The target was a fungal 6,7-dimethyl-8-ribityllumazine synthase.

Target sequence: MAVKGLGKIDQTYDGKHIKVGILHARWNSKIINALVDGAIKKLKELNVSEENIIVESIPGAYELPFGTKKMFEKYNVDVVIPIGCLIKGSTMHFEYICDAVSTQIMQLQFQLNKPIIFGVLTCLTEEQALERAGLLPGMHNHGEDWGACAVEMVLKWK

Starting minibinder sequence: GESDAEFARRMVRQAMAEVREAMKNPDPKESAAEMRELERKYLSQAKSPRQRRAVRTVFDYAFDRMEDELGIDISQ

Folding the sequences together gives this model.
Amino acid sequence: MAVKGLGKIDQTYDGKHIKVGILHARWNSKIINALVDGAIKKLKELNVSEENIIVESIPGAYELPFGTKKMFEKYNVDVVIPIGCLIKGSTMHFEYICDAVSTQIMQLQFQLNKPIIFGVLTCLTEEQALERAGLLPGMHNHGEDWGACAVEMVLKWK
Amino acid sequence: GESDAEFARRMVRQAMAEVREAMKNPDPKESAAEMRELERKYLSQAKSPRQRRAVRTVFDYAFDRMEDELGIDISQ
């Protein structure tokens, strides 16, 4: 599934004082590491200090909602980007996990009154996942969009 | 001609189907050897540095998947 509904950042923001949590699954690590790198690259382009980017990992996408809550509690960050990659396969777990994670991440934002940038790819094929991670020729790394979105969501309302 | 992006999309689709078949082999050394032969095949089809890089990226991904599934280190 593409992240085509995410528009470009609406102005240049200075992320100098923003603290960002990145929480990523360890499953599908080649793809997820690329997405994490893309997000970090964009955060640094927007002047987020390296010491203000907190990175943690968890076993899989199912752990993302609880882990996101813990990132806010442990590190007092302004925003979290939970990153995962679910690729439809031969199991029944894909749709179940996608629904559970998506729903719980959305609800968590309102429970905490904090922005959470949905960095979970839900793909039908490996091709889609590799494309969205920018690992194929000419393809954009969607992690960069998440980095930009994180900065905007923290700063837009101030 | 086929663009680099068109090559990569086709190659990923074809290669992952063949990789799934190779992973059905219960002997992990034979499975890995089959995957290396597949990588050589797709490298021979690549006509640019970007196409070769795409092949290597896809097969690096495929080997990581195999190692995770088998619980072993079969890195090159």
């Amino acid at each position: 599934m593409a992240v085509k509904g995410l528009g470009k950042i609406d102005q240049t923001y200075d992320g100098k004082h923003i603290k960002v949590g990145i929480l990523h699954a360890r499953w599908n690590s080649k793809i997820i590491n690329a997405l994490v790198d893309g997000a970090i690259k964009k955060l640094k382009e927007l002047n987020v200090s390296e010491e203000n980017i907190i990175v943690e990992s968890i076993p899989g996408a199912y752990e993302l909602p609880f882990g996101t809550k813990k990132m806010f509690e442990k590190y007092n960050v302004d925003v979290v980007i939970p990153i995962g990659c679910l690729i439809k396969g031969s199991t029944m777990h894909f749709e179940y996990i996608c629904d559970a994670v998506s729903t719980q991440i959305m609800q968590l934002q309102f429970q905490l009154n904090k922005p959470i940038i949905f960095g979970v790819l839900t793909c039908l094929t490996e091709e889609q996942a590799l494309e969205r991670a920018g690992l194929l020729p000419g393809m954009h790394n969607h992690g960069e969009d998440w980095g930009a979105c994180a900065v905007e969501m923290v700063l837009k309302w101030k | 001609g086929e663009s680099d992006a068109e090559f990569a999309r086709r190659m990923v689709r074809q290669a992952m189907a063949e990789v799934r078949e190779a992973m059905k082999n219960p002997d992990p050394k034979e499975s890995a050897a089959e995957m290396r032969e597949l990588e050589r095949k797709y490298l021979s089809q690549a006509k640019s540095p970007r196409q070769r890089r795409a092949v290597r990226t896809v097969f690096d991904y495929a080997f990581d998947r195999m190692e995770d599934e088998l619980g072993i280190d079969i890195s090159q």

All structures here were computed, and every effect on binding is a prediction drawn from them, not a measurement.

## Candidate 1: R20L and D68P

In the starting binder, R20 on helix 1 formed a salt bridge with target E126, and D68 on helix 3 rested against target W27. With R20L and D68P, the binder was predicted to bind far more loosely. No reliable bound arrangement emerged. Leucine cannot form the salt bridge and proline tends to break helices, so either could have been responsible. The start remained the running best.

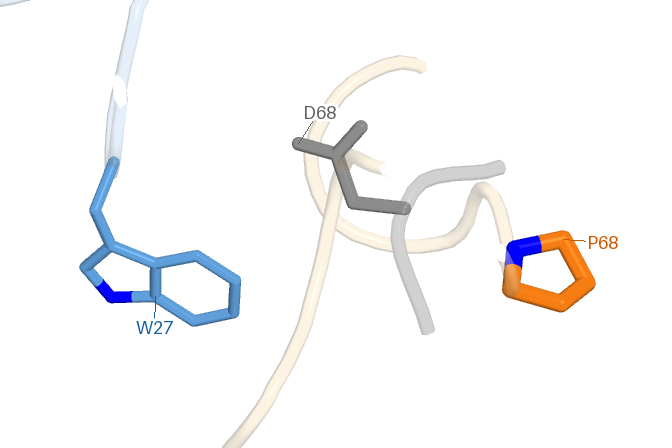
D68P near target W27, overlaid on the earlier pose, with the old side chain gray, the new one orange and the target blue. In every panel, a dashed line is a polar contact in that particular model; only those that persist from model to model count as bonds in the text.

## Candidate 2: R20F and D64P

R20F again replaced the partner of target E126, while D64P removed a helix 3 aspartate that paired with target K30. The computed effect was strongly unfavorable for binding. The binder could not be placed with confidence, plausibly because it had lost charge pairs on both helices and gained a proline within one.

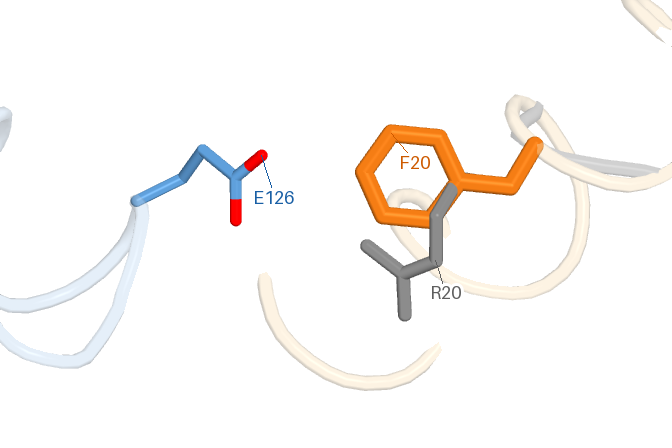
R20F beside target E126, with the variant superimposed on the earlier pose.

## Candidate 3: D4E and T57V

Binder D4, early in helix 1, touched target P137, and T57 on helix 3 touched target L135. The binder bearing D4E and T57V was predicted to engage the target less tightly than the running best. V57 reached target L130, L135 and L136, but E4 held no lasting contact, and binder R9 lost its salt bridge to target E131. Losses along helix 1 may have outweighed the added nonpolar contact.

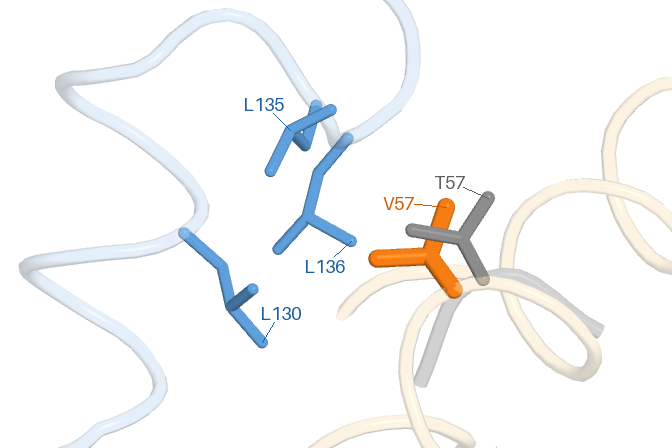
T57V with target L130, L135 and L136.

## Candidate 4: V12L and E69I

Binder V12 on helix 1 sat against target E127, L130 and L136, while E69 on helix 3 had no stable partner. The V12L and E69I changes seemed to help predicted binding, and this became the running best. L12 kept the valine's contacts and added target E131, and binder R20 gained a salt bridge to target E127. I69 made no lasting contact. Leucine's longer reach was the likelier explanation, although removing an acid could also have helped against this acidic site.

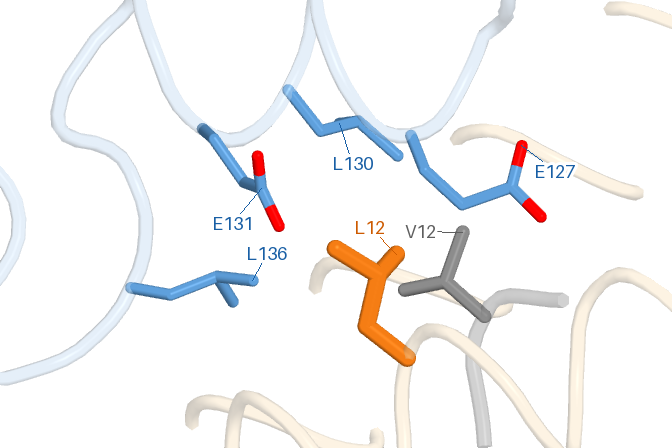
V12L among target E127, L130, E131 and L136.

## Candidate 5: T57A and D68E

In the new running best, T57 leaned on target L136 and D68 had no steady partner. With T57A and D68E, modeled binding was looser. E68 reached target W27, but A57 only grazed target L135 and L136. Alanine was probably too small to cover those leucines, though its effect was not isolated.

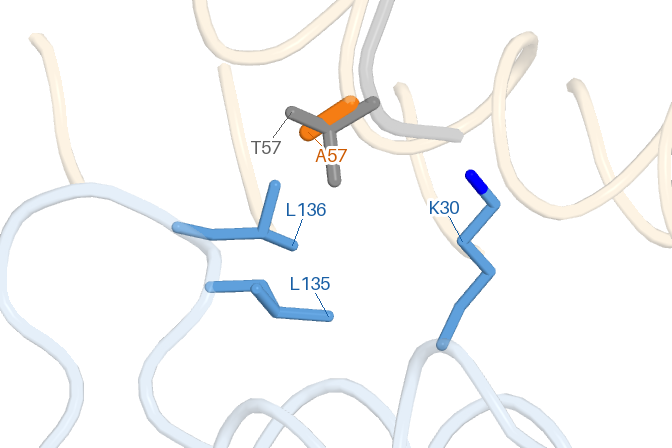
T57A with target K30, L135 and L136.

## Candidate 6: D4A and L12I

D4A shortened a side chain touching target P137, and L12I reshaped the one lodged among target E127, L130, E131 and L136. The predicted effect was highly unfavorable. No dependable complex was obtained. Isoleucine branches closer to the backbone than leucine and may have fitted poorly, but the loss of D4 could also have mattered.

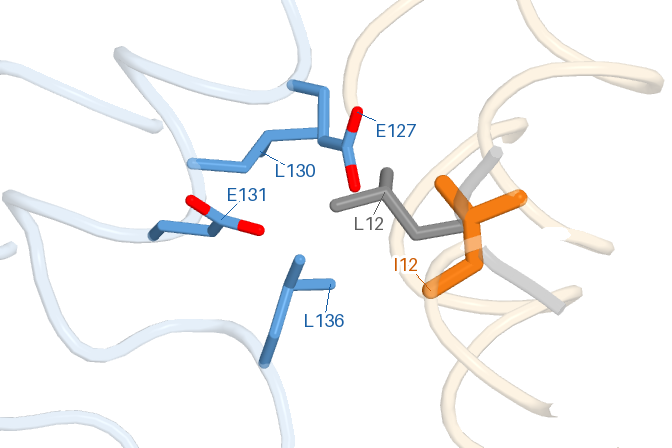
L12I among target E127, L130, E131 and L136.

## Candidate 7: A5E and M23R

At opposite ends of helix 1, binder A5 brushed target P137 and G138, and binder M23 had no lasting contact. The binder bearing A5E and M23R was predicted to engage the target more tightly, and both mutations were carried forward. E5 settled against target G138. R23 formed a salt bridge with target E126, which binder R20 now also reached. Extra positive charge beside that glutamate was a plausible benefit, but the two mutations were not tested separately.

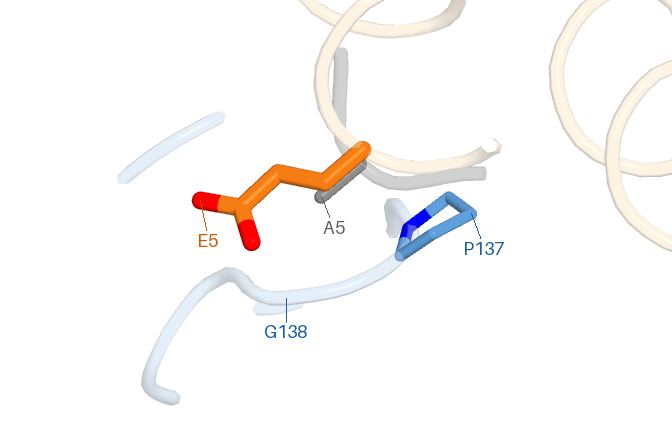
A5E beside target P137 and G138.

## Candidate 8: E5F and R23K

E5F replaced the glutamate against target G138, and R23K replaced the arginine paired with target E126. These changes seemed to hurt predicted binding greatly. F5 contacted target E131, L136 and M139, while binder L12 lost its hold on the first two. K23 found no stable partner. The ring may have displaced the leucine, and lysine's charge alone did not preserve the longer arginine's salt bridge.

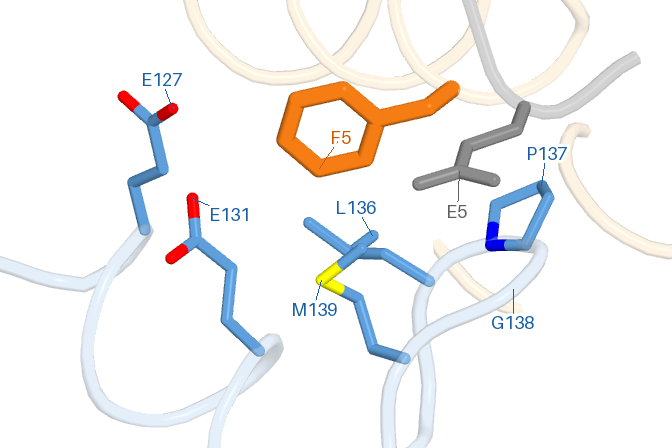
E5F with target E127, E131, L136, P137, G138 and M139.

## Candidate 9: L12R and D64Q

Binder L12 lay in the patch around target L130 and L136, and binder D64 touched target K30. With L12R and D64Q, the binder was expected to bind much more loosely. Its placement became uncertain. Putting a long, charged side chain against the target's leucines was the likelier problem, though Q64 also gave up a negative charge near the target lysine.

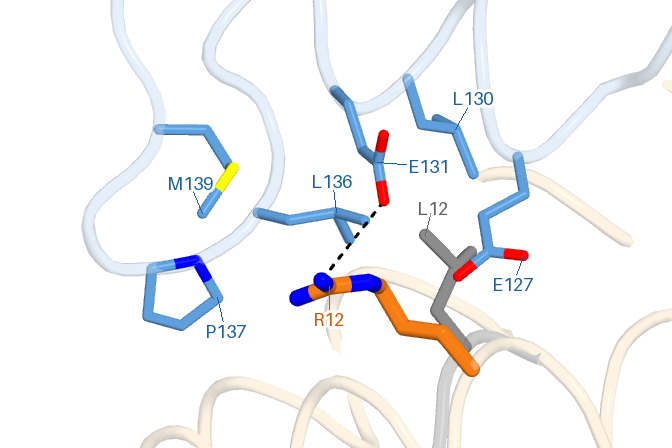
L12R with target E127, L130, E131, L136, P137 and M139.

## Candidate 10: R13K and R20S

On binder helix 1, R13 only skimmed target E127, whereas R20 bridged target E126 and E127. The computed effect of R13K with R20S was unfavorable. K13 stayed as marginal as its predecessor, and S20 made no steady contact. The lost salt bridges probably explained the decline, since serine is both short and uncharged.

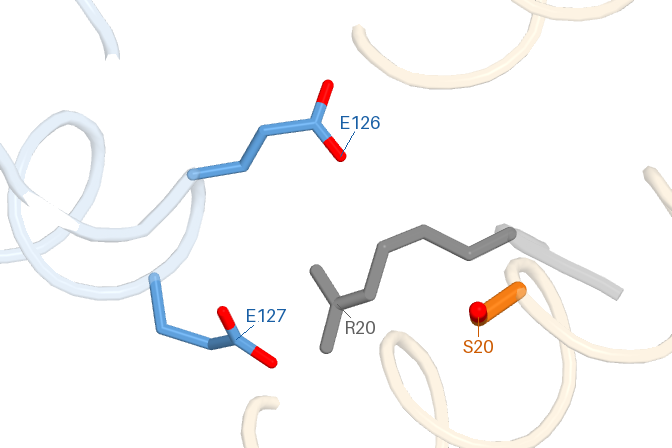
R20S opposite target E126 and E127.

## Candidate 11: A54R and I69V

On binder helix 3, A54 sat against target P137, and I69 had no regular contact. The binder bearing A54R and I69V was predicted to engage the target far less tightly than the running best. There was no trustworthy pose to inspect. Arginine may simply have been too large for the space between the helix and the target proline.

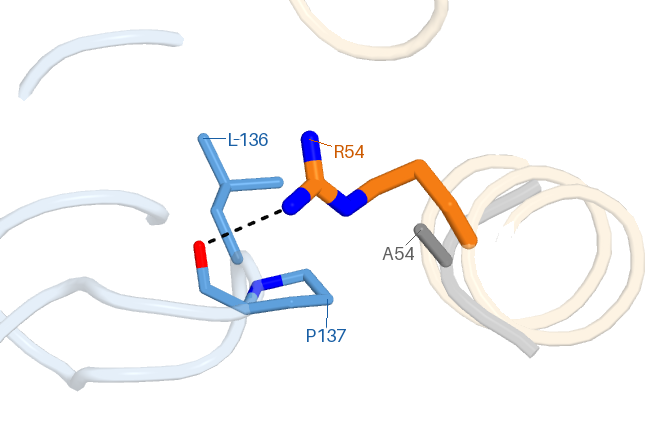
A54R beside target L136 and P137.

## Candidate 12: L12Y and R20E

L12Y enlarged the residue against target E127, L130, E131 and L136, and R20E reversed the charge paired with target E126 and E127. The changes seemed to hurt severely in the prediction. The binder had no well-defined position. E20 would be expected to repel the target glutamates, and tyrosine may have crowded the leucine's site.

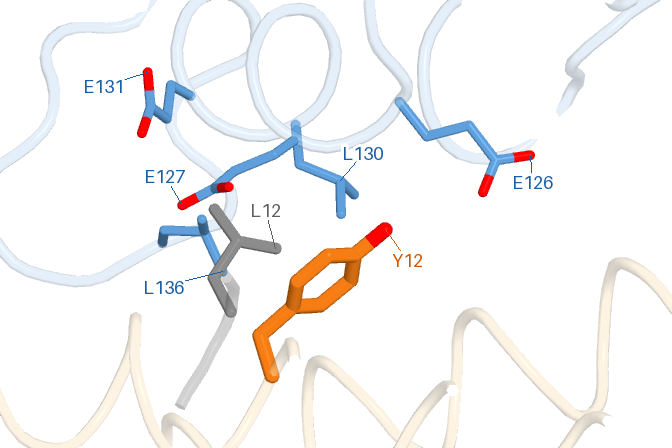
L12Y with target E126, E127, L130, E131 and L136.

## Candidate 13: D4F and T57F

Binder D4 now only grazed target P137, while binder T57 touched target L135 and L136. With D4F and T57F, predicted binding was far looser. F4 lay against target P137, and F57 against target K30, L135 and L136. However, binder E5 and A8 lost contact with target G138 and P137, respectively, and binder R20 lost its bridge to target E126. The rings may have made their own contacts by pushing the rest of the interface out of position.

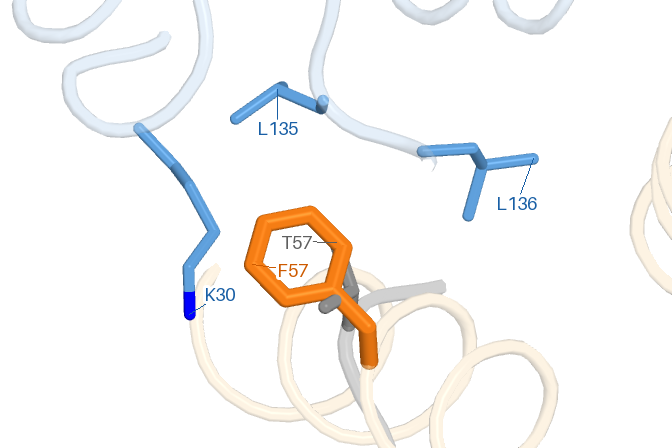
T57F with target K30, L135 and L136.

## Candidate 14: D4V and R65T

D4V changed the residue skimming target P137, and R65T shortened a helix 3 arginine that lay on target W27. The predicted effect was about neutral, and the running best was kept. V4 made firmer contact with target P137, while T65 left the tryptophan and only brushed target E126. A gain and a loss may have canceled, or neither mattered much.

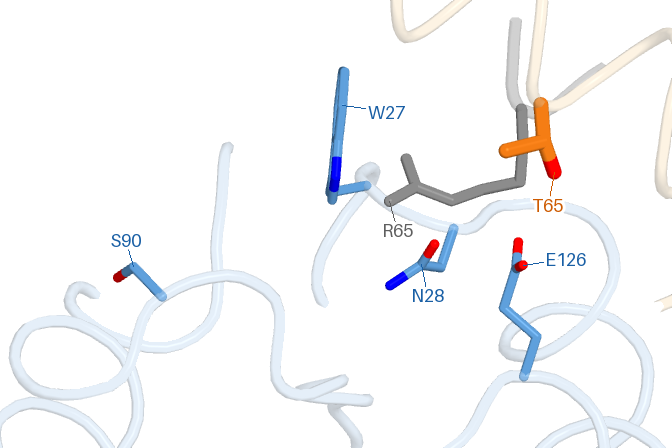
R65T with target W27, N28, S90 and E126.

## Candidate 15: A8M and I69V

Binder A8 on helix 1 touched target P137, and binder I69 still lacked a steady partner. The binder bearing A8M and I69V engaged the target less tightly in the prediction. M8 kept the proline contact, but binder E5, L12 and V58 lost contact with target G138, L130 and L136, respectively. The longer methionine may have held the surfaces apart.

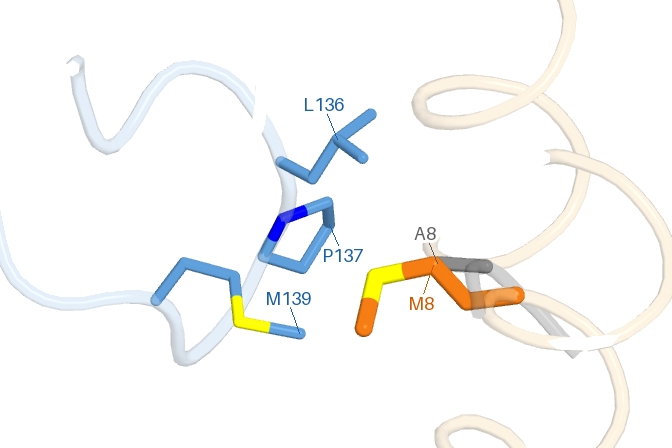
A8M near target L136, P137 and M139.

## Candidate 16: R23A and R65H

Binder R23 paired with target E126, and binder R65 rested on target W27. The R23A and R65H changes seemed to hurt modeled binding. A23 had no lasting contact, H65 barely reached target N28, and binder Y61 lost its hydrogen bond to target E126. Because the candidate carrying R65T had been about neutral, the weakened network around target E126 was the likelier cause.

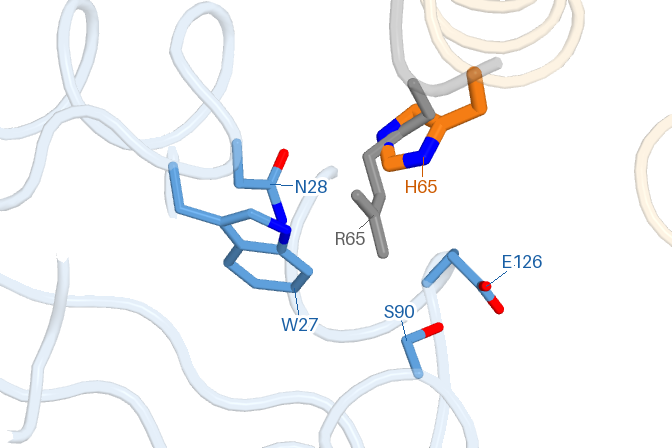
R65H with target W27, N28, S90 and E126.

## Candidate 17: L12I and R20F

Binder L12 contacted target E127, L130, E131 and L136, and binder R20 bridged target E126 and E127. With L12I and R20F, the binder was predicted to bind much more loosely. I12 missed target E131, leaving the same partners the original valine had, and F20 made no stable contact. Shorter reach and lost charge pairing could both have contributed.

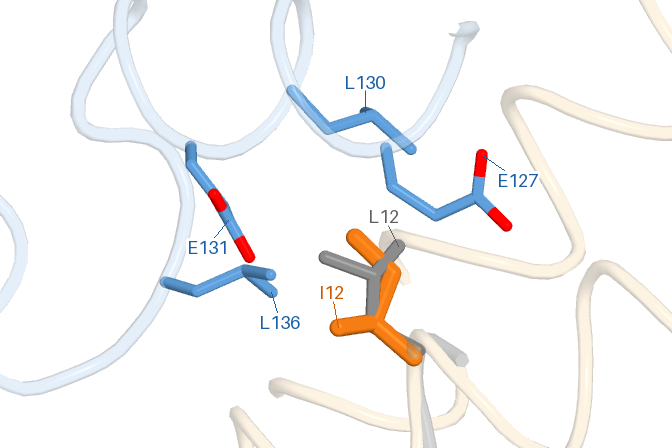
L12I with target E127, L130, E131 and L136.

## Candidate 18: D64N and D68E

On binder helix 3, D64 touched target K30, and D68 only grazed target W27 and N28. The computed effect of D64N with D68E was favorable, making this the running best. N64 stayed against target K30 and hydrogen-bonded to target S29. E68 lay on target W27 and hydrogen-bonded to the backbone of target N28 and S29, as well as to the serine's side chain. Binder R65 also gained a hydrogen bond to target N28.

Glutamate's extra carbon probably brought its carboxylate within reach of these groups. D68E had also appeared in candidate 5, so any benefit may have been masked there by T57A, or may have depended on N64.

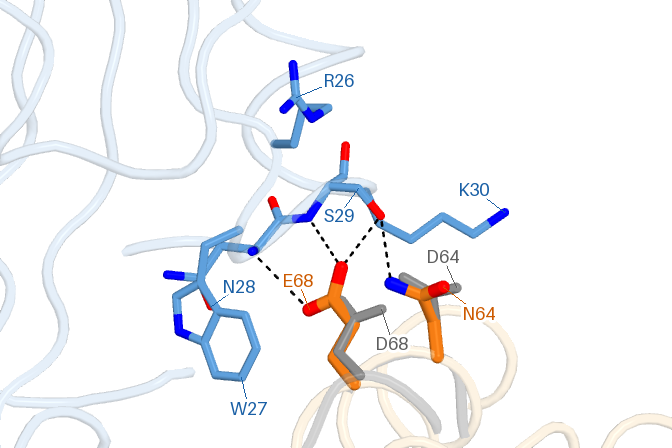
D68E and D64N with target R26, W27, N28, S29 and K30.

## Candidate 19: L12Y and N64V

Binder L12 still occupied the patch around target L130 and L136, and binder N64 contacted target S29 and K30. The binder bearing L12Y and N64V was predicted to engage the target far less tightly than the running best. Y12 hydrogen-bonded to target E131 and reached target M139, but lost target L130. V64 still touched target K30 but could not hydrogen-bond to target S29. Tyrosine's new contacts apparently did not make up for these losses.

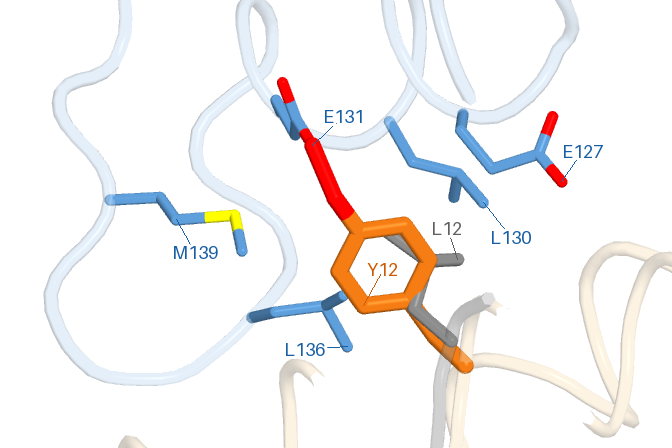
L12Y with target E127, L130, E131, L136 and M139.

## The final design

Candidate 18 was the best overall, with predicted binding far better than the start's. It carried A5E, V12L, M23R, D64N, D68E and E69I, and its interface was modeled with confidence.

Final sequence: GESDEEFARRMLRQAMAEVREARKNPDPKESAAEMRELERKYLSQAKSPRQRRAVRTVFDYAFNRMEEILGIDISQ

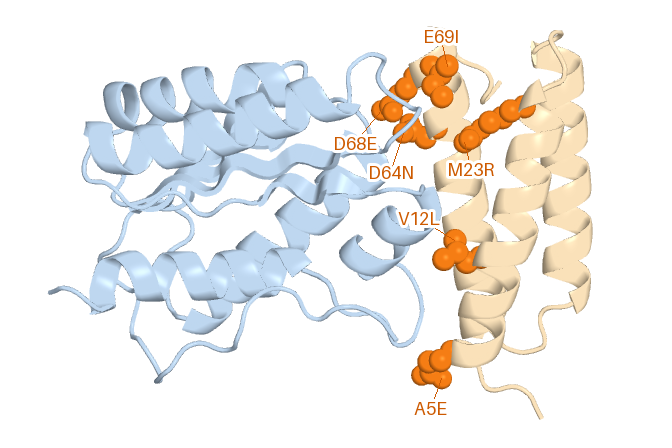
The whole final complex, with the target pale blue, the binder pale orange and side chains that differ from the start as orange spheres.

## What this target wants

On binder helix 1, the predictions favored leucine at 12, seated against target E127, L130, E131 and L136, and arginines at 20 and 23 facing the acidic patch of target E126 and E127. They favored keeping alanine at binder positions 8 and 54, close against target P137, and the best design placed E5 beside target G138.

On helix 3, the favored binder kept the modestly sized T57 on target L135 and L136, and the aromatic Y61 against target I31, E126 and L130. Its polar N64, R65 and E68 formed hydrogen bonds with target N28 and S29, while its R65, E68 and I69 covered target W27.

The predictions disfavored candidates with prolines in helix 3, bulky residues at binder positions 5, 8, 54 or 57, isoleucine, tyrosine or arginine at 12, or replacements for the arginines at 20 and 23. Mutations came in pairs, so these single-position preferences remain inferences. Across the candidates, predicted binding tended to improve when a side chain reached a new partner while the central packing and charge pairing stayed in place.